# A helical minibinder for a sulfur carrier protein

A glycine at the very tip of the chain marks the molybdopterin synthase sulfur carrier subunit, which uses this residue to deliver sulfur for molybdenum cofactor synthesis. The target here is the subunit from Phycisphaerae, and the binder is an 85-residue helical protein.

Target sequence: MSRCMHITVLCFAELAEAIQTSRFELELPDDADVEAAMNILCTRYSPIRSRRDALAIAVNECFADSSHPLHHGDTMALVGPVSGG

Starting binder: MSEYSRAYNFRKFEDPETVIILFRILMRYLRRRSKRNPRAREILERYEPKYESLKENLRNKENQEEVYEELSELLSAVLEILFSQ

Structure prediction before any mutation:
């Protein structure tokens, strides 16, 4: 059985509207980082993929880069522009 | 989509605790950057006096249009700093 963990993903504004939720859980391999999580999210949610380059990522309420490690119970917020540009 | 439409979208997913998390992320970033970034300091000085009142309005669902307009402005300013470095 592979080891996995769960994080909470937060979305806001137009992104939350596009995916019809502001909060959901994401299952990840237990060694995942922000990049791995974002790759999975972009595969599953085209609104996230189309906005990828404009999103800043915060882990546990602090902006983080793509190499930031994730742990079970972390909260990852996808923070992007709110006016469409 | 107008700025008004964006503020309306925040309200549509009325989870004030999730929106307060976004607010906290933005303010935490500004506090860390204000010592070496004059723009971050300007924005922090504008929003720090309003912060508790805006959070209270979110929780009590009061003045929602104004609250989301202020949050949208704050978010845009922070993203400009974050992506301009």
């Amino acid at each position: 059985m592979s080891r996995c963990m769960h994080i909470t993903v937060l979305c806001f504004a137009e992104l939350a509207e596009a995916i019809q939720t502001s909060r959901f859980e994401l299952e990840l391999p237990d060694d995942a980082d922000v990049e791995a999580a974002m790759n999975i999210l972009c595969t599953r949610y085209s609104p996230i993929r189309s906005r990828r380059d404009a999103l800043a990522i915060a882990v546990n309420e602090c902006f983080a880069d793509s190499s930031h490690p994730l742990h079970h119970g972390d909260t990852m917020a996808l923070v992007g522009p709110v006016s469409g540009g | 989509m107008s700025e008004y439409s964006r503020a309306y979208n925040f309200r549509k997913f009325e989870d004030p605790e999730t929106v307060i998390i976004l607010f906290r992320i933005l303010m935490r970033y500004l506090r860390r950057r204000s010592k070496r970034n004059p723009r971050a300091r300007e924005i922090l000085e504008r929003y720090e006096p309003k912060y508790e009142s805006l959070k209270e309005n979110l929780r009590n669902k009061e003045n929602q249009e104004e609250v989301y307009e202020e949050l949208s402005e704050l978010l845009s300013a922070v993203l400009e700093i974050l992506f301009s470095q």

All structures and outcomes below come from computation, and none has been measured in the laboratory.

At the outset, binder helix 1 lies against target A13 to Q20. Helix 2 spans target F12, E61 and F63, while helix 4 reaches A54, A56 and the tail around V82. Every substitution is in the binder, and each round is compared with the running best, initially the starting design.

## The faces of helices 2 and 4

Round 1, I21A/I25Y, is predicted to be strongly deleterious. Binder I21 originally rests against target L10 and E61, and I25 against A58, E61 and F63. The variant cannot be placed reliably on the target. Lost packing or crowding by the tyrosine could be responsible.

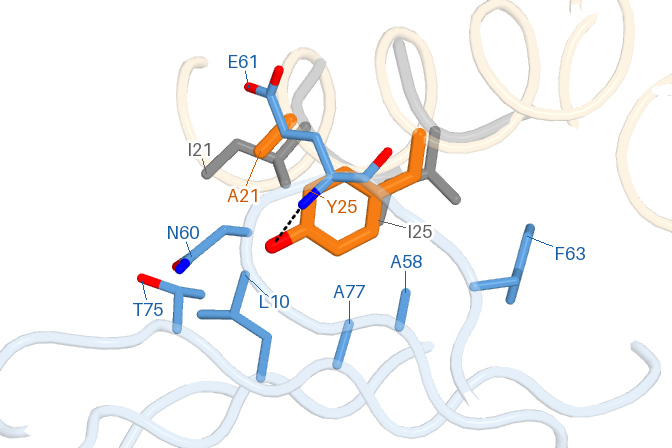
I21A/I25Y near target L10, A58, E61 and F63, with old side chains gray, new ones orange and target residues blue. These views use one predicted model apiece and draw its polar contacts as dashes; the discussion ignores those that don't recur across predictions.

In round 2, L26A/L75G is also predicted to be strongly deleterious. Binder L26 grazes target F63 and L75 meets target V82, but neither replacement keeps a steady contact. Binder R6 also loses its packing against target V82, and R28 leaves C62. Removing both leucines may weaken the binder's core as well as its interface.

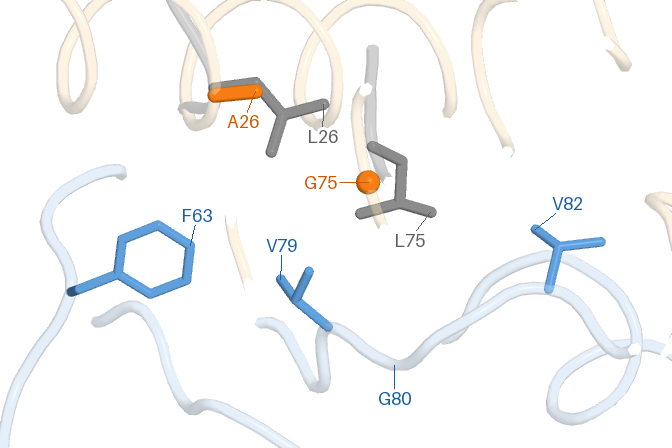
L26A/L75G near target F63, V79, G80 and V82.

## Helix 1 and the target's tail

Round 3 introduces M1R/N9F/T18S and is predicted to be neutral. Binder F9 trades a hydrogen bond to target E17 for packing against A13, E14, E17 and G84. Binder S18 only brushes target F12 and R23, where threonine made firmer contact, and position 1 stays unengaged. Gains and losses may cancel.

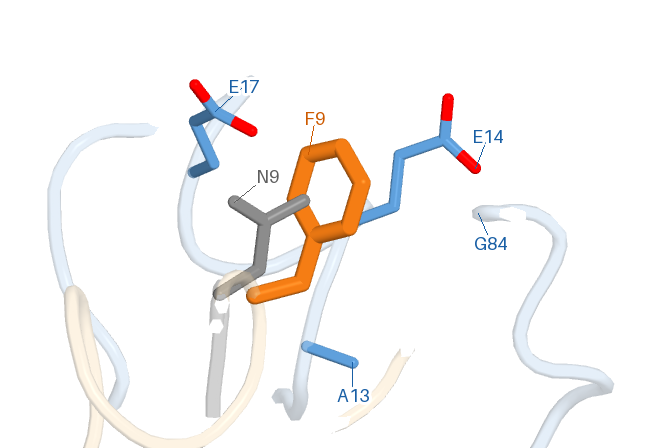
N9F beside target A13, E14, E17 and G84.

R28W/L75I, in round 4, is likewise predicted to be neutral. Binder W28 gives up arginine's contact with target C62, while I75 still meets target V82, as might be expected of a similarly sized aliphatic residue.

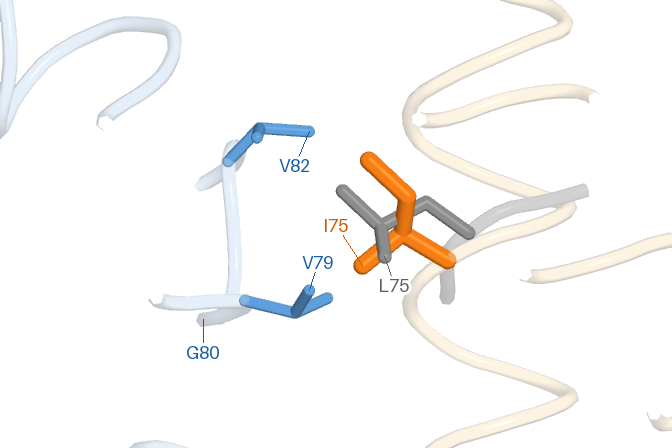
L75I beside target V79, G80 and V82.

The prediction for round 5, R6H/R28L, is neutral. Binder H6 hydrogen-bonds to the backbone of target S83 instead of V82, and L28 leaves target C62 to skim E61. Neither arginine appears essential in this background.

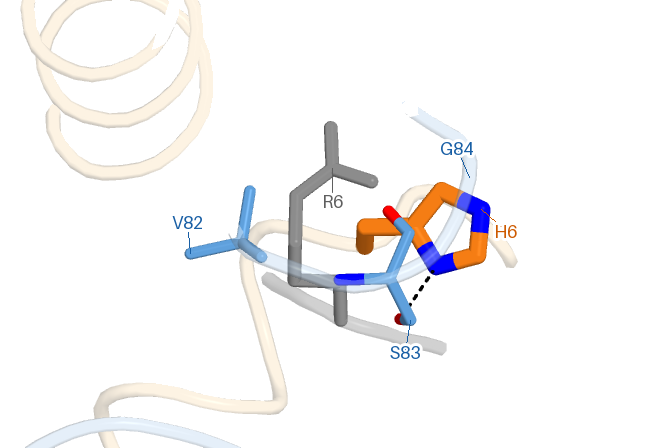
R6H beside target V82, S83 and G84.

Round 6 combines R6E/L82W/F83N, again with a neutral prediction. Binder E6 loses the hydrogen bond to the tail, and N83 loses phenylalanine's contacts with target A54 and A56. Binder W82 extends from target F63 to A64, and V78 now reaches F63, which may compensate.

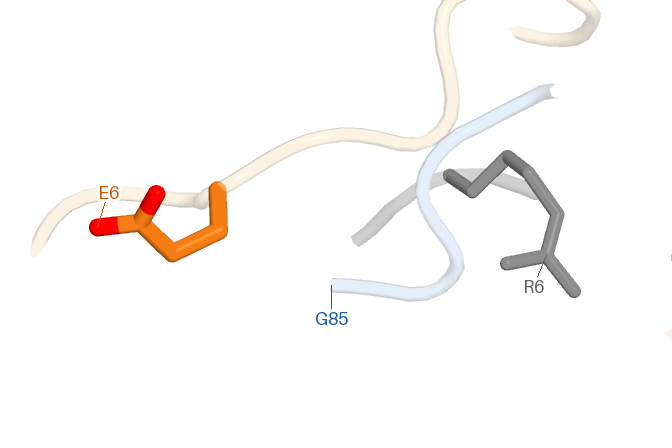
R6E near target G85, with the old binder superimposed on the new pose.

For round 7, E3Q/L75F is predicted to be strongly deleterious. Binder Q3 loses only a faint contact with target S83. Binder F75 meets target V79 instead of V82, and R6 stops packing against V82 too. The ring may be too bulky here, although its effect is not isolated.

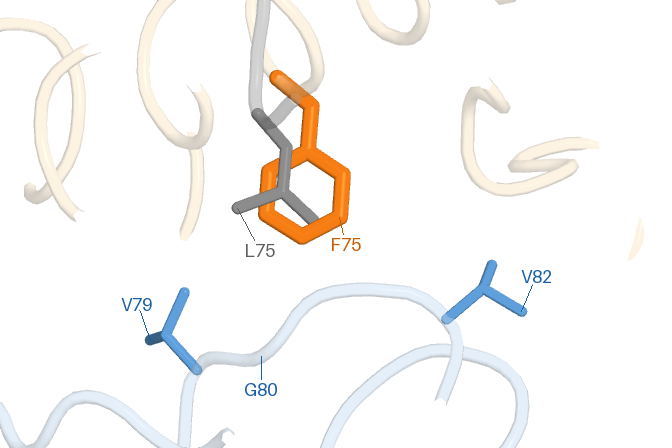
L75F beside target V79, G80 and V82.

## Around target F12 and E61

Round 8, R6K/E14N/I21T, is predicted to be beneficial. Binder E14 had no steady contact, whereas N14 hydrogen-bonds to the backbone of target C11 and A13 and lies against F12. Binder K6 touches the tail only lightly, and binder T21 keeps target E61 but loses L10. A short, neutral amide suits exposed backbone near an acidic patch, making N14 the likeliest contributor, though it is not tested alone. All three substitutions enter the running best.

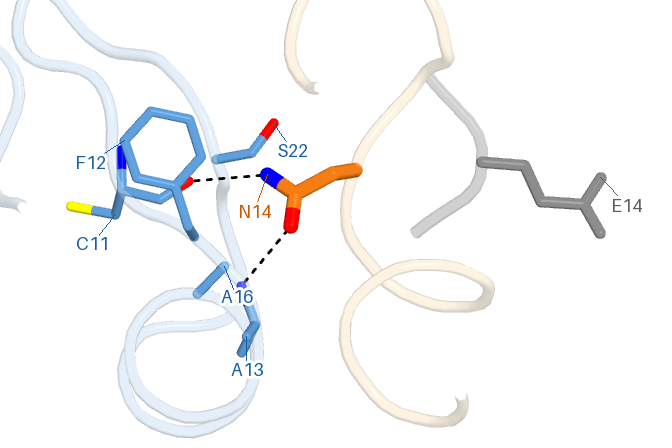
E14N beside target C11, F12 and A13, with the old binder superimposed on the new pose.

In round 9, D15L/L22N/R24Y is predicted to be strongly deleterious. Binder D15 has no steady target contact, but L22 covers target F12 and V79, and R24 forms a salt bridge with target E61. The variant yields no dependable model of the complex. Putting an amide on a hydrophobic patch and removing a charge pair are both plausible causes.

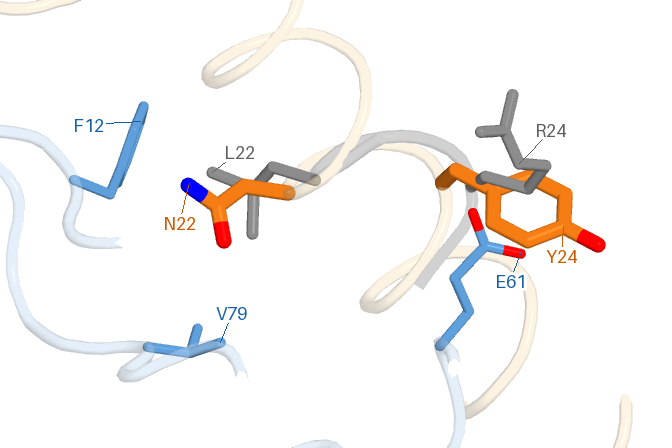
L22N/R24Y near target F12, E61 and V79.

Round 10 pairs I25T/L75N and is predicted to be neutral. Binder T25 retains target E61 and F63 but no longer reaches A58. Binder N75 replaces leucine's now light contacts with a hydrogen bond to the backbone of target G80, so a polar residue can apparently serve here. The running best stays as it is.

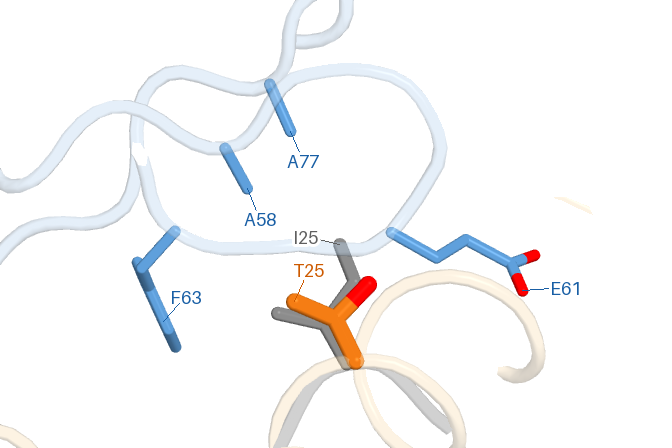
I25T beside target A58, E61 and F63.

## The target helix around E17

N9Y/F13W, in round 11, is predicted to be beneficial. Binder Y9 lies across target A13, E14 and E17, giving up asparagine's hydrogen bond. Binder F13 covered target A16 and E17; W13 extends to target Q20, T21 and S22, and hydrogen-bonds to E17 and, through the backbone, to S22. Binder K12 also regains its salt bridge with target E17. The indole offers more surface and a hydrogen-bond donor, which may explain the gain, but Y9 could share the credit. Both substitutions are carried forward.

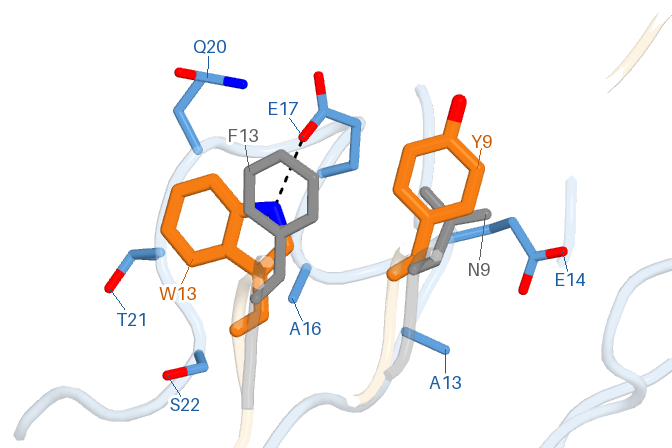
N9Y/F13W beside target A13, E14, A16, E17, Q20, T21 and S22.

Round 12, Y9F/R32K, is predicted to be neutral. Binder F9 covers the same target residues as tyrosine, suggesting that the hydroxyl is dispensable. Binder K32 loses only a marginal contact with target C62.

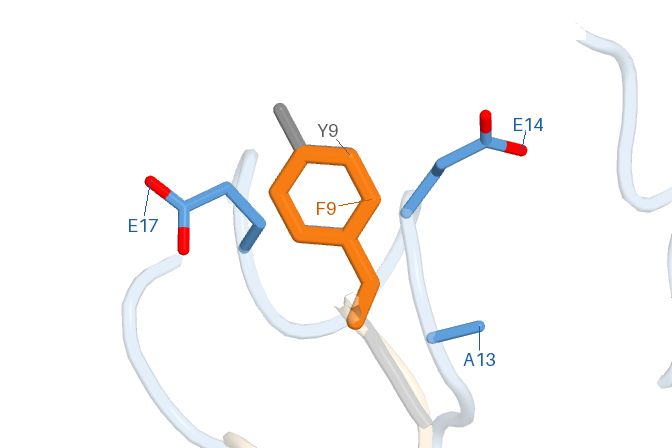
Y9F beside target A13, E14 and E17.

## Target F63 and its neighbors

In round 13, M1R/I25T is predicted to be strongly deleterious. Binder position 1 has no steady contact before or after, and T25 again loses target A58. This time the pose shifts, parting binder L75 from target V82 and binder V78 from F63. Each substitution appeared earlier in a neutral combination, so context seems to matter, and the local contacts do not explain the size of the loss.

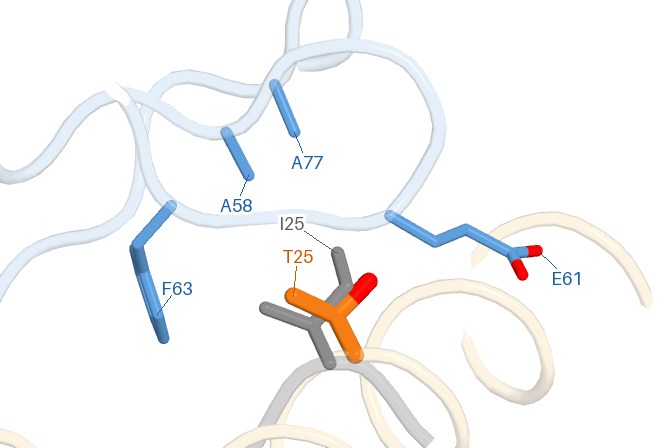
I25T near target A58, E61, F63 and A77.

R28V/F83L, in round 14, is predicted to be deleterious. In the running best, binder R28 forms a salt bridge and a backbone hydrogen bond with target E61, both beyond valine's capacity. Binder L83 merely grazes target D53, whereas phenylalanine covered A54, L55 and A56, and binder V78 loses target F63. Both positions accepted changes in earlier backgrounds, so the cost may lie in losing these contacts together.

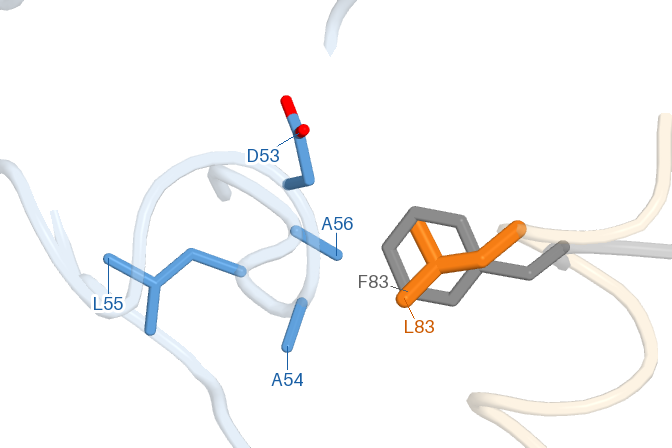
F83L beside target D53, A54, L55 and A56.

Round 15 applies I25T/L75N to the current running best, and the prediction is neutral. Binder T25 again loses target A58, while N75 exchanges packing against target V82 for a hydrogen bond to the G80 backbone. The contrast with round 13 suggests that N75 offsets a cost of T25, though a penalty from R1 in that round is also possible.

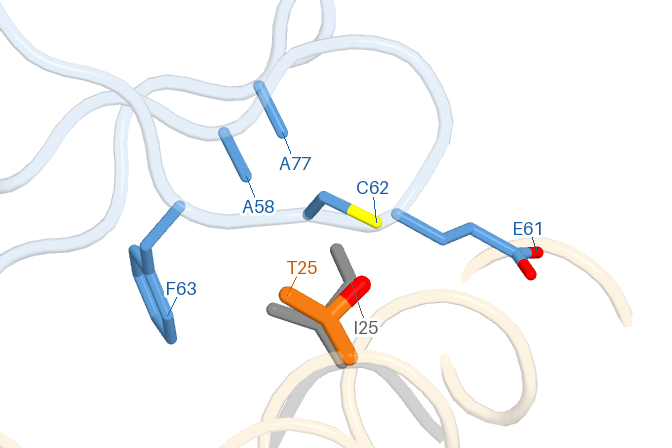
I25T beside target A58, E61, C62 and F63.

Round 16, Y9F/Q64E/L79M, is predicted to be neutral. Binder F9 preserves the ring contacts, and position 64 stays clear of the target. Binder M79 keeps target G80 and exchanges P81 for A56 and V79, while binder V78 loses F63. A flexible hydrophobic chain seems an adequate replacement for leucine.

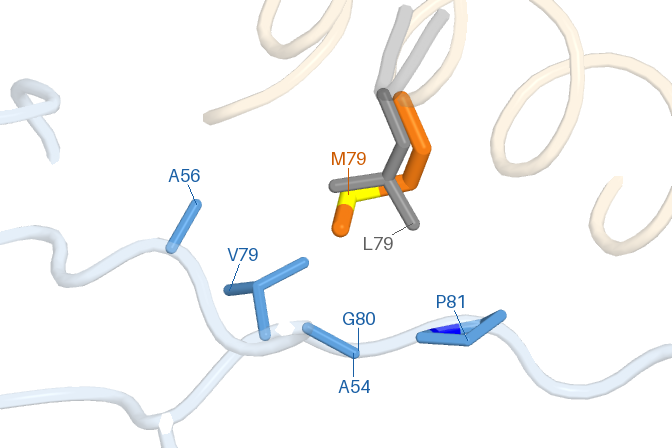
L79M beside target A54, A56, V79, G80 and P81.

## What the target favors

The best design overall comes from round 11 and carries R6K/N9Y/F13W/E14N/I21T. It is predicted to improve on the start, and its interface is modelled with confidence.

Final binder: MSEYSKAYYFRKWNDPETVITLFRILMRYLRRRSKRNPRAREILERYEPKYESLKENLRNKENQEEVYEELSELLSAVLEILFSQ

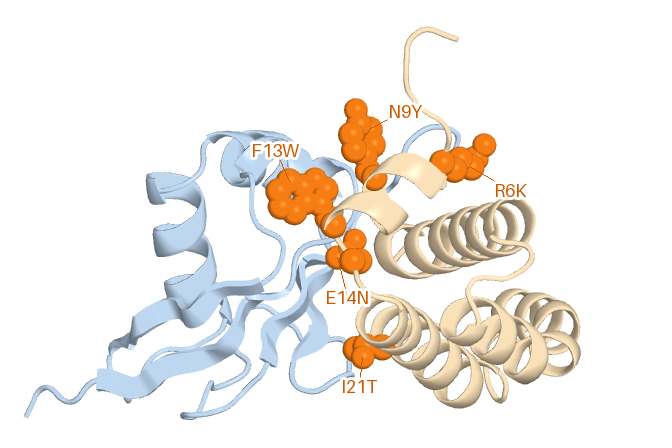
The final complex, with the target pale blue, the binder pale orange and side chains that differ from the start as orange spheres.

The predictions favor tryptophan at binder position 13, spread over target A16 to S22, with tyrosine or phenylalanine beside it at 9. They also favor asparagine at 14, bonded to the backbone on either side of target F12. Both improvements came from grouped substitutions, so individual credit remains an inference.

The modelled interface also rests on hydrophobic binder residues: L22 against target F12 and V79, I25 and L26 against F63, and F83 over A54 to A56. Positive side chains meet the target's glutamates, with binder K12 at E17 and binder R24 and R28 at E61. Binder position 75 accepts leucine, isoleucine or, alongside T25, asparagine, while position 6 tolerates varied chemistry.

The combinations to avoid, according to the predictions, are those that put glycine or phenylalanine at binder position 75, pair alanine at 21 with tyrosine at 25, or replace L22 and R24 together. Losing both R28 and F83 is also disfavored, and threonine at 25 is risky without N75.